Nanobody variants against an arachnid acylphosphatase

The target is an arachnid acylphosphatase, a small enzyme that hydrolyses acyl phosphates. Its modelled binding site spans several strands and nearby loops, with aromatic side chains and a methionine lying among charged and polar groups.

Target sequence: MLQSVDFEVFGIVQGVFFRKYTRDKGKDLNLKGWCMNTSKGTVVGTMQGKEENIEEMKNWLRRTGSPMSKIEKCIFTNERHISKEEFSDFFIKKGDKMYSK

Starting nanobody sequence: QVQLVESGGGMVQPGGSLRLSCAASGFTLTYYFLSWVRRAPGKGPEWVSDIAPRLGFTWYADSVKGRFTISRDNAKNTLYLQMNSLKPEDTALYYCARLVNPITLEVDHWGQGTQVTVSS

Predicted starting complex, target first:
Amino acid sequence: MLQSVDFEVFGIVQGVFFRKYTRDKGKDLNLKGWCMNTSKGTVVGTMQGKEENIEEMKNWLRRTGSPMSKIEKCIFTNERHISKEEFSDFFIKKGDKMYSK
Amino acid sequence: QVQLVESGGGMVQPGGSLRLSCAASGFTLTYYFLSWVRRAPGKGPEWVSDIAPRLGFTWYADSVKGRFTISRDNAKNTLYLQMNSLKPEDTALYYCARLVNPITLEVDHWGQGTQVTVSS
Repeated sequence: MLQSVDFEVFGIVQGVFFRKYTRDKGKDLNLKGWCMNTSKGTVVGTMQGKEENIEEMKNWLRRTGSPMSKIEKCIFTNERHISKEEFSDFFIKKGDKMYSK
Repeated sequence: QVQLVESGGGMVQPGGSLRLSCAASGFTLTYYFLSWVRRAPGKGPEWVSDIAPRLGFTWYADSVKGRFTISRDNAKNTLYLQMNSLKPEDTALYYCARLVNPITLEVDHWGQGTQVTVSS
């Protein structure tokens, strides 16, 4: 059963390769999705795949992250069942551009 | 059935404004990266702007930054491109696109396009 989950990770998660490790972990778990840095210092994204692999990814995002990261909290939202994946890969979207400006 | 239908193109003088619409059907617009892409006469596709799923982070090509604004109305399932301070070099066929990968510009559905012509 395929699931889609949005996430936002708070803490020391920028400038510590967090997006790279998130992409690589997502690929290792056969997940599709994306992640990016936000202007408020968090990492956000979407992950999609088999429910058991989503749960493993949630645990990794809550407890592990990249070696130099310090995860303070992780929020999961928009959890839904899907019939097909909506992204072709797990990619990093450059997030140093601001909303609307 | 996934459909994207652009409208709002036309002829306008330099310095003018237009708002393009892209009505989406057969899918929930906010679950996907969506893009505006344009094709000038005799040229290949040029990426214009992206909007991210759900939270709506936006990106712009340098050539349109500060002049164009991508937005969407989730209730109408419609994507918009507000184009201000239009220049002759903005003349092109404008497409909306549903992306499966915005990094590689991998599109799974295109609209048919709407023509924008900027001339005196």

All structures and binding outcomes here are computational estimates, and none has been measured. Residues are numbered sequentially along each chain, without an antibody numbering scheme.

The starting binder uses all three of its binding loops. CDR1 meets the target's aromatic patch of W34, F87 and F91. CDR2 covers target M36 and pairs a negative charge with target K93, while CDR3 lies along target S88, F91 and K93. Each trial modifies the best design so far, and a change is carried forward only if it improves predicted binding.

1. E106L replaces a CDR3 glutamate that hydrogen-bonds to target S88. Put simply, the change is predicted to make this binder stick much less tightly. The variant cannot be placed reliably on the target, so its contacts are unknown. A leucine side chain cannot form a hydrogen bond, which probably contributes to the loss.

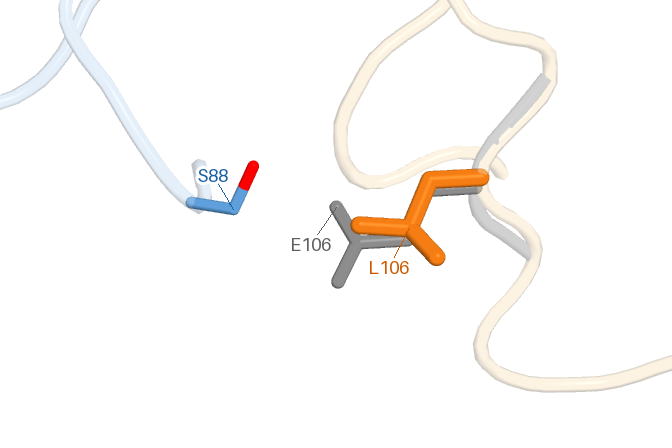
E106L beside target S88, with the old side chain in gray, the new one in orange and the target in blue. Throughout, dashed lines are the polar contacts of just the one model drawn; the text counts only contacts that most of the models share.

2. L34M/I103V alters binder L34 in CDR1, which has no lasting target contact, and I103 in CDR3, which rests against target F91 and K93. The predicted effect is a tighter hold, and both changes are carried forward. Binder M34 also makes no lasting contact, while V103 packs against target F91 alone. The smaller valine may fit more easily, or methionine may support CDR1 better, but neither change can be credited separately.

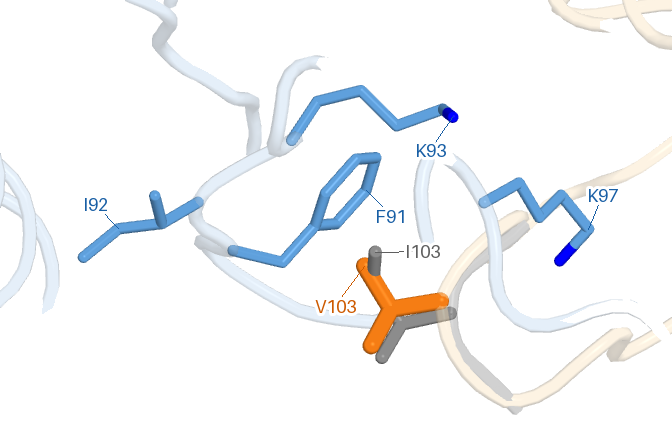
I103V with target F91, I92, K93 and K97.

3. P53G removes a CDR2 proline that sits against target W34 and F87. Per the model, binding moves sharply downward from the best design so far, and no dependable pose emerges. Glycine offers no side chain to the aromatic rings and frees a backbone that proline restrains, so both packing and loop shape may suffer.

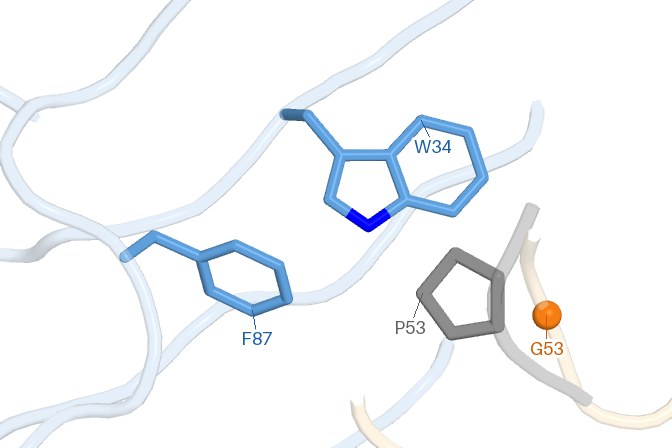
P53G overlaid on the earlier design's pose, with target W34 and F87.

4. P102N puts a polar amide in place of the CDR3 proline touching target F91 and K93. The change is a large predicted loss for binding, and the variant's placement is uncertain. Proline's compact nonpolar ring probably suits the phenyl ring and the lysine's hydrocarbon stem better, and it may also hold CDR3 in shape.

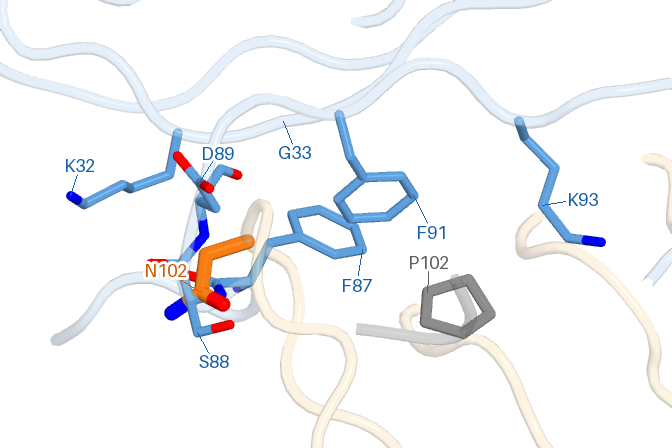
P102N overlaid on the earlier design's pose, with target residues including F87, F91 and K93.

5. E106T exchanges the binder glutamate bonded to target S88 for a short side chain with a hydroxyl. The modelled interaction suffers greatly, leaving no trustworthy pose. Since threonine can form hydrogen bonds, polarity alone appears insufficient here. Glutamate's reach, its charge or both may be needed.

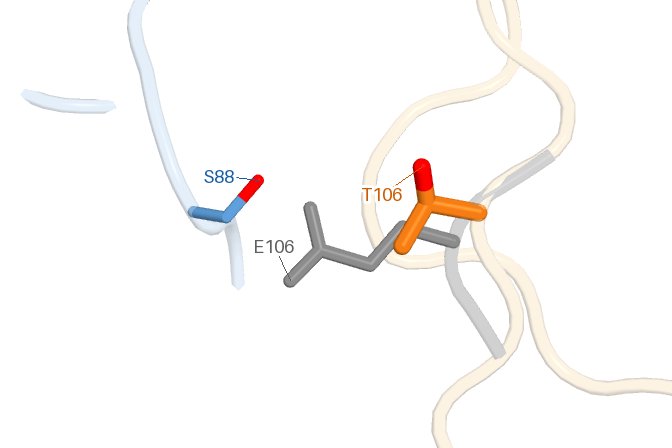
E106T beside target S88.

6. L105I moves the branch point of a CDR3 side chain that has no consistent contact with the target. Compared with the best design so far, the variant ranks about equally for predicted binding and is not kept. Isoleucine finds no consistent partner either, which likely explains why this modest change of shape matters so little.

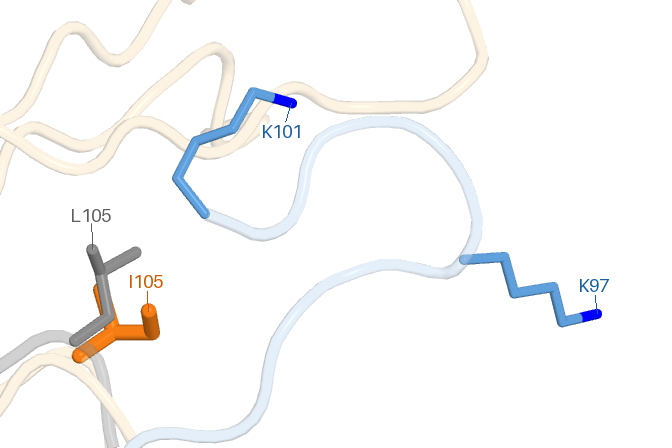
L105I with target K97 and K101.

7. V100K replaces a CDR3 valine that packs against target F87 and S88 and shares a backbone-to-backbone hydrogen bond with S88. Put simply, this binder is expected to stick less tightly. Lysine preserves the bond and the packing at target S88 but loses F87. A long, charged chain seems a poor substitute for a compact nonpolar one beside that ring.

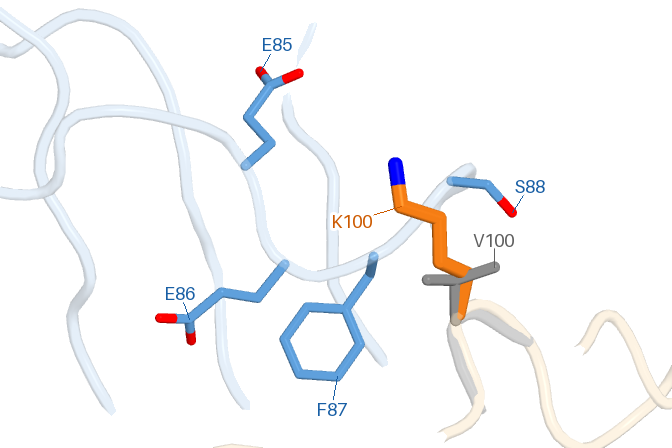
V100K with target E85, E86, F87 and S88.

8. Y31P/D50K changes a CDR1 tyrosine lying against target R80 and the CDR2 aspartate that forms a salt bridge with target K93. The computed effect is a far looser hold, with no reliable bound arrangement. D50K would turn an attraction into a repulsion, while Y31P removes an aromatic ring and constrains the backbone. Either or both could be responsible.

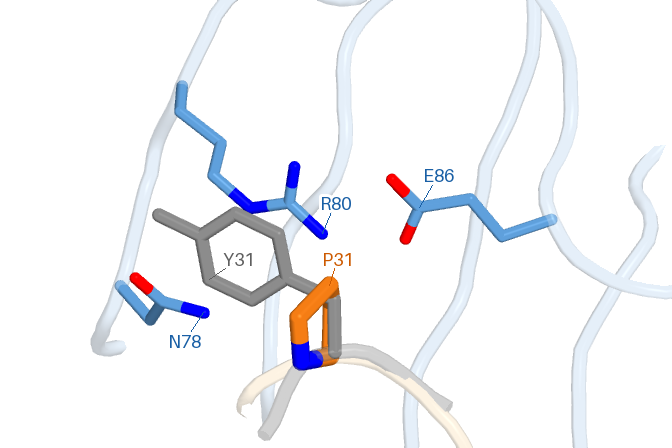
Y31P overlaid on the earlier design's pose, with target N78, R80 and E86.

9. T104I makes a CDR3 position more hydrophobic, replacing a threonine with no regular target contact. Per the model, binding moves upward, and T104I joins L34M/I103V in the best design so far. Isoleucine makes no regular contact either, so contacts do not explain the gain. An effect on the loop's conformation is one possibility.

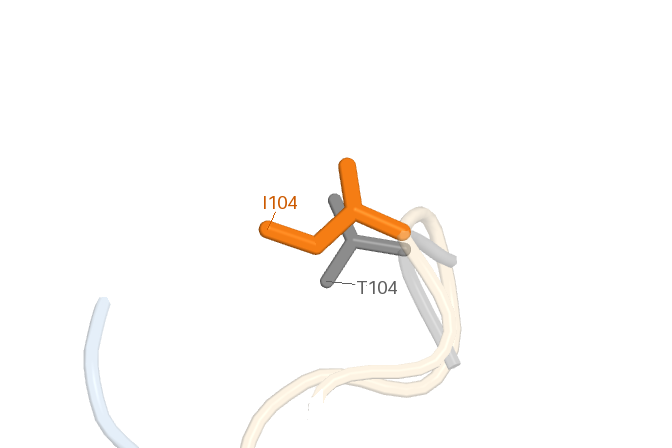
T104I, with no target residue near enough to draw.

10. F33Y adds a hydroxyl to the CDR1 phenylalanine nestled among target W34, F87, F91 and K93. This is a large loss for predicted binding, and the model cannot position the variant with confidence. The aromatic patch may leave no room for the hydroxyl, or may bury it without a hydrogen-bonding partner.

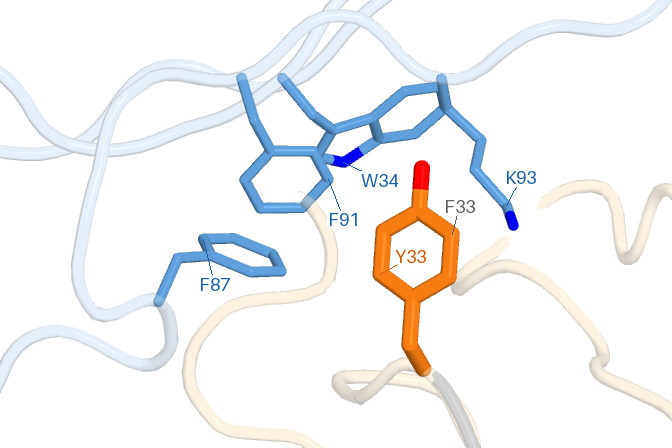
F33Y overlaid on the earlier design's pose, with target W34, F87, F91 and K93.

11. F57V shrinks a CDR2 side chain that covers target M36, T38, V44 and M98. The predicted interaction suffers. Valine reaches only target M36, and the pose shifts, bringing binder L55 against target V44 while binder P53 loses target F87. The broad ring probably spans this surface in a way that valine cannot, even with help from a neighbour.

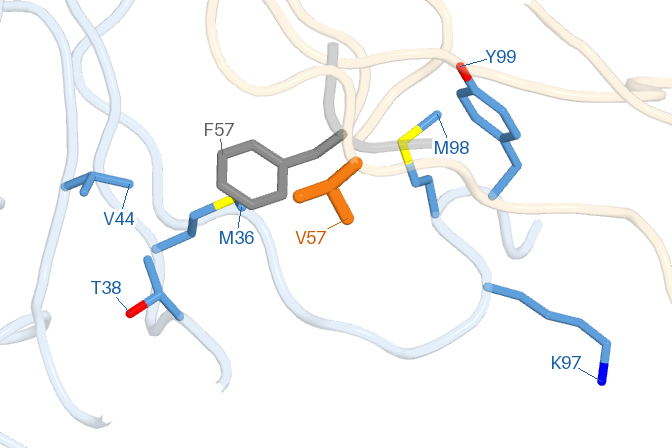
F57V with target residues including M36, T38, V44 and M98.

12. R98Q/V100N alters two CDR3 residues: an arginine close to the like charge of target K84, and the valine against target F87 and S88. Set against the best design so far, the variant ranks far lower for predicted binding. Binder Q98 has no stable contact, while N100 retains packing with target F87 and the backbone bond to S88, adding another hydrogen bond there. The pose shifts, so that binder F33 loses target F91 and binder P102 trades its packing against target K93 for a backbone hydrogen bond. Lost packing may outweigh any relief of repulsion, though the two changes cannot be separated.

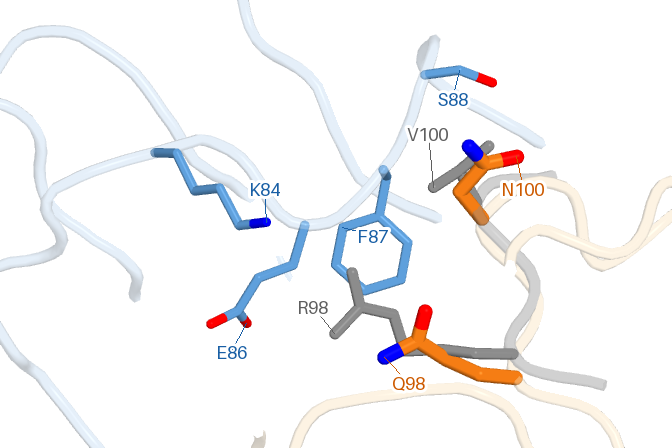
R98Q/V100N with target K84, E86, F87 and S88.

13. Y32H substitutes a smaller ring for the CDR1 tyrosine resting on target E86. Put simply, the binder is predicted to stick about as tightly as before, and tyrosine stays. Histidine also rests on target E86, suggesting that either ring can supply this contact.

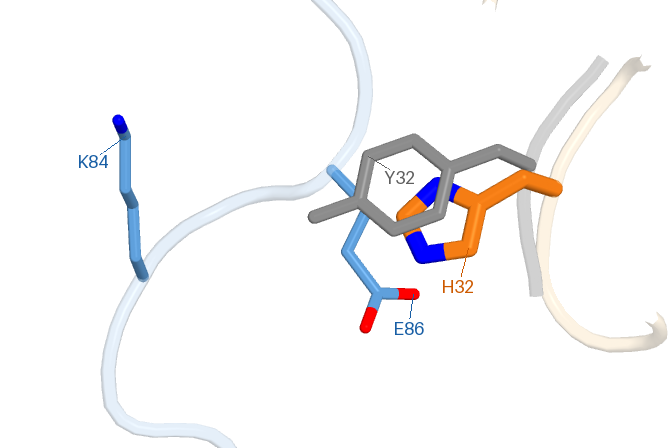
Y32H with target K84 and E86.

14. W59H replaces a CDR2 tryptophan that lies against target M36, K93 and K94 and hydrogen-bonds to the K94 backbone. The predicted effect is a looser hold. Histidine instead bonds to target K93 and touches G95 and D96. Elsewhere, binder I51 meets target Y99, and binder T58 bonds to the backbone of target D96 and K97. These additions apparently fail to repay the loss of the large ring's packing and its hydrogen bond.

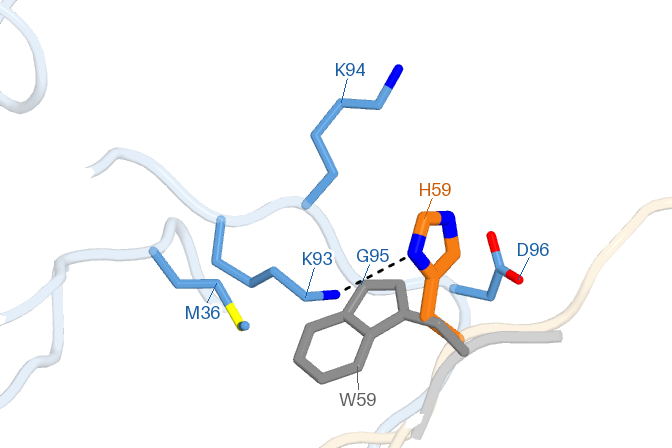
W59H with target M36, K93, K94, G95 and D96.

15. F33L puts an aliphatic side chain in place of the binder ring that contacts target W34, F87, F91 and K93. Per the model, binding falls steeply, and no credible pose is found. Hydrophobicity alone seems inadequate. Together with F33Y, this suggests that the patch favors a flat aromatic ring without a polar tip.

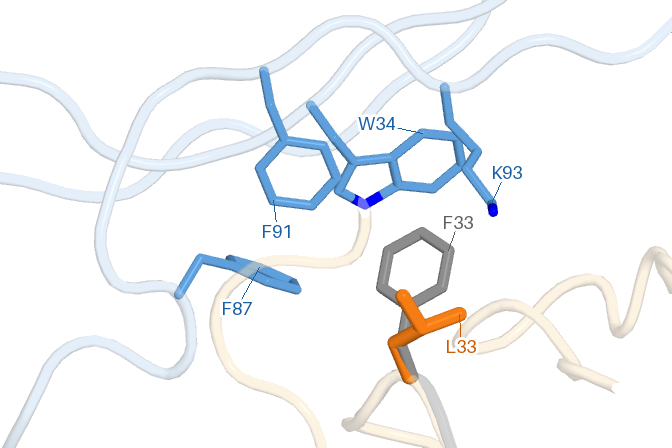
F33L overlaid on the earlier design's pose, with target W34, F87, F91 and K93.

16. L99A trims a CDR3 leucine that only grazes target E86. The change is a predicted gain for binding and is carried forward with L34M/I103V/T104I. Alanine likewise just brushes target E86, so the contacts offer no explanation. Removing bulk might let the neighbouring loop residues settle more comfortably.

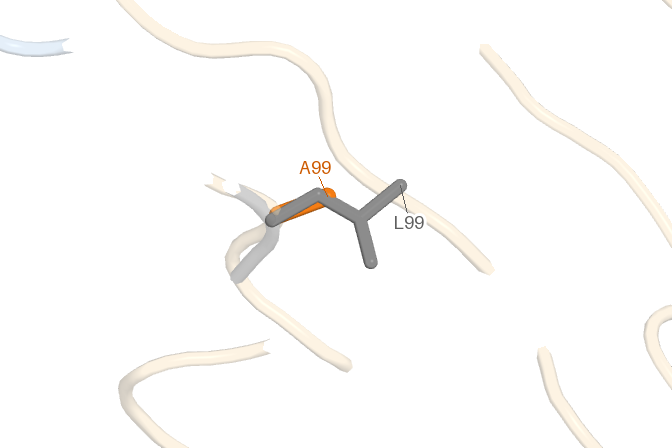
L99A, with no target residue within drawing range.

17. E106L, now in the design carrying L34M/L99A/I103V/T104I, removes the binder glutamate that hydrogen-bonds to target S88. The modelled interaction suffers. This time a pose is available, and leucine makes only glancing contact with target S88, without the bond. The drop is less severe than in trial 1, but both backgrounds point to the value of glutamate's polar contact.

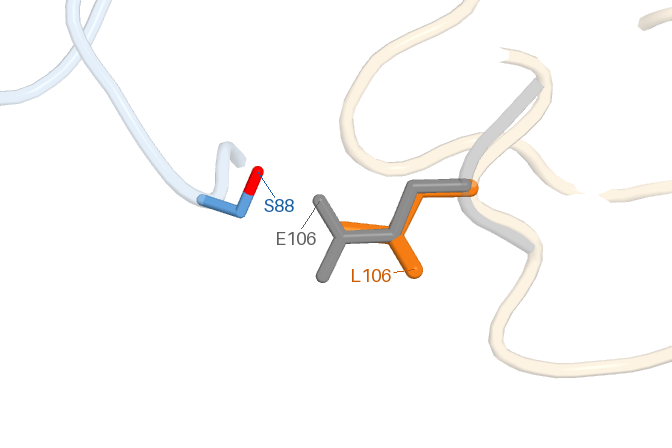
E106L next to target S88.

18. V100Y introduces a large ring where the binder's valine meets target F87 and S88 and bonds to the S88 backbone. Compared with the best design so far, the variant ranks far lower for computed binding. Tyrosine keeps those interactions and adds packing against target E86, so the contacts do not account for the loss. Its bulk may strain the loop, consistent with a preference for a compact nonpolar residue here.

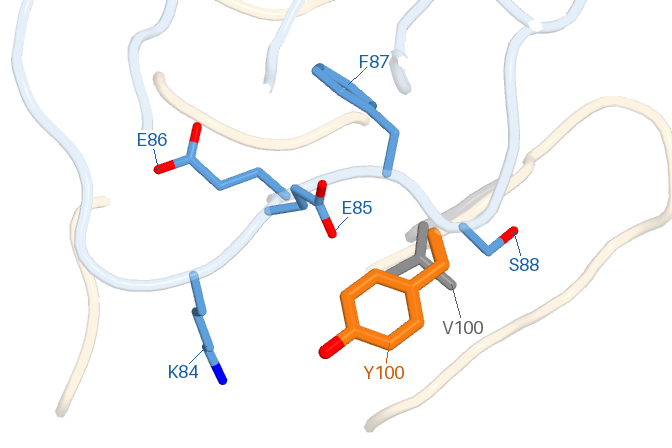
V100Y with target K84, E85, E86, F87 and S88.

19. Y32H again replaces the CDR1 tyrosine against target E86, now with L99A present. Put simply, the binder is expected to stick much as before, and the change is not kept. Histidine maintains the contact, and binder R98 no longer sits close to target K84. Separating those like charges brings no evident net benefit, so their repulsion may be minor.

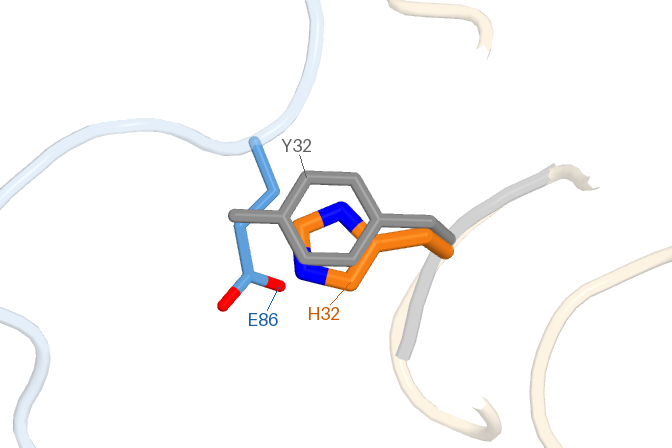
Y32H beside target E86.

The best design overall is the one from trial 16, carrying L34M/L99A/I103V/T104I. It ranks far above the start for predicted binding, and its interface is modelled with confidence.

Its sequence: QVQLVESGGGMVQPGGSLRLSCAASGFTLTYYFMSWVRRAPGKGPEWVSDIAPRLGFTWYADSVKGRFTISRDNAKNTLYLQMNSLKPEDTALYYCARAVNPVILEVDHWGQGTQVTVSS

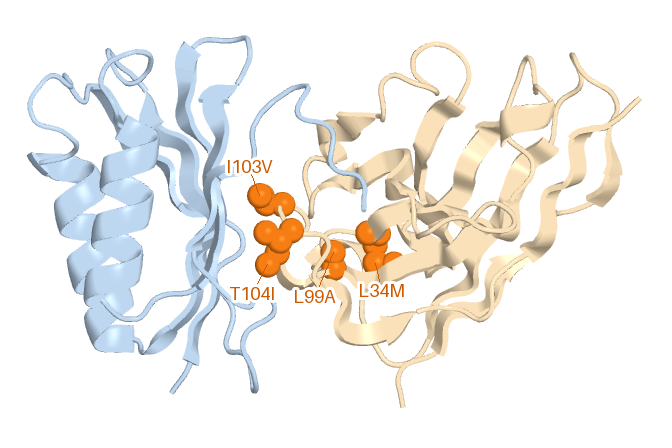
The whole final complex, with the target in pale blue, the binder in pale orange and the side chains of L34M/L99A/I103V/T104I as orange spheres.

For this target, the predictions favor closely fitted nonpolar contacts with the aromatic patch: phenylalanine at binder position 33, proline at 53 against target W34 and F87, and proline at 102 against target F91 and K93. Around target M36 they favor large aromatics, with phenylalanine at binder position 57 and tryptophan at 59, which also bonds to the target's backbone. Target S88 is best served by a compact valine at binder position 100 and a glutamate at 106. The salt bridge from binder D50 to target K93 and the packing of binder Y31 against target R80 appear worth preserving, although they are tested only together. Binder R54 also forms a salt bridge with target D6 in the best design, but no trial tests its value.

The predicted gains come from positions with little direct contact or from conservative changes: alanine at binder position 99, isoleucine at 104, and the pairing of methionine at 34 with valine at 103. Histidine at 32 and isoleucine at 105 are tolerated. The predictions argue against shrinking the binder's central aromatics, adding a hydroxyl at 33, replacing the contacting prolines or E106, and placing a long or bulky side chain at 100, even when the replacement makes additional contacts.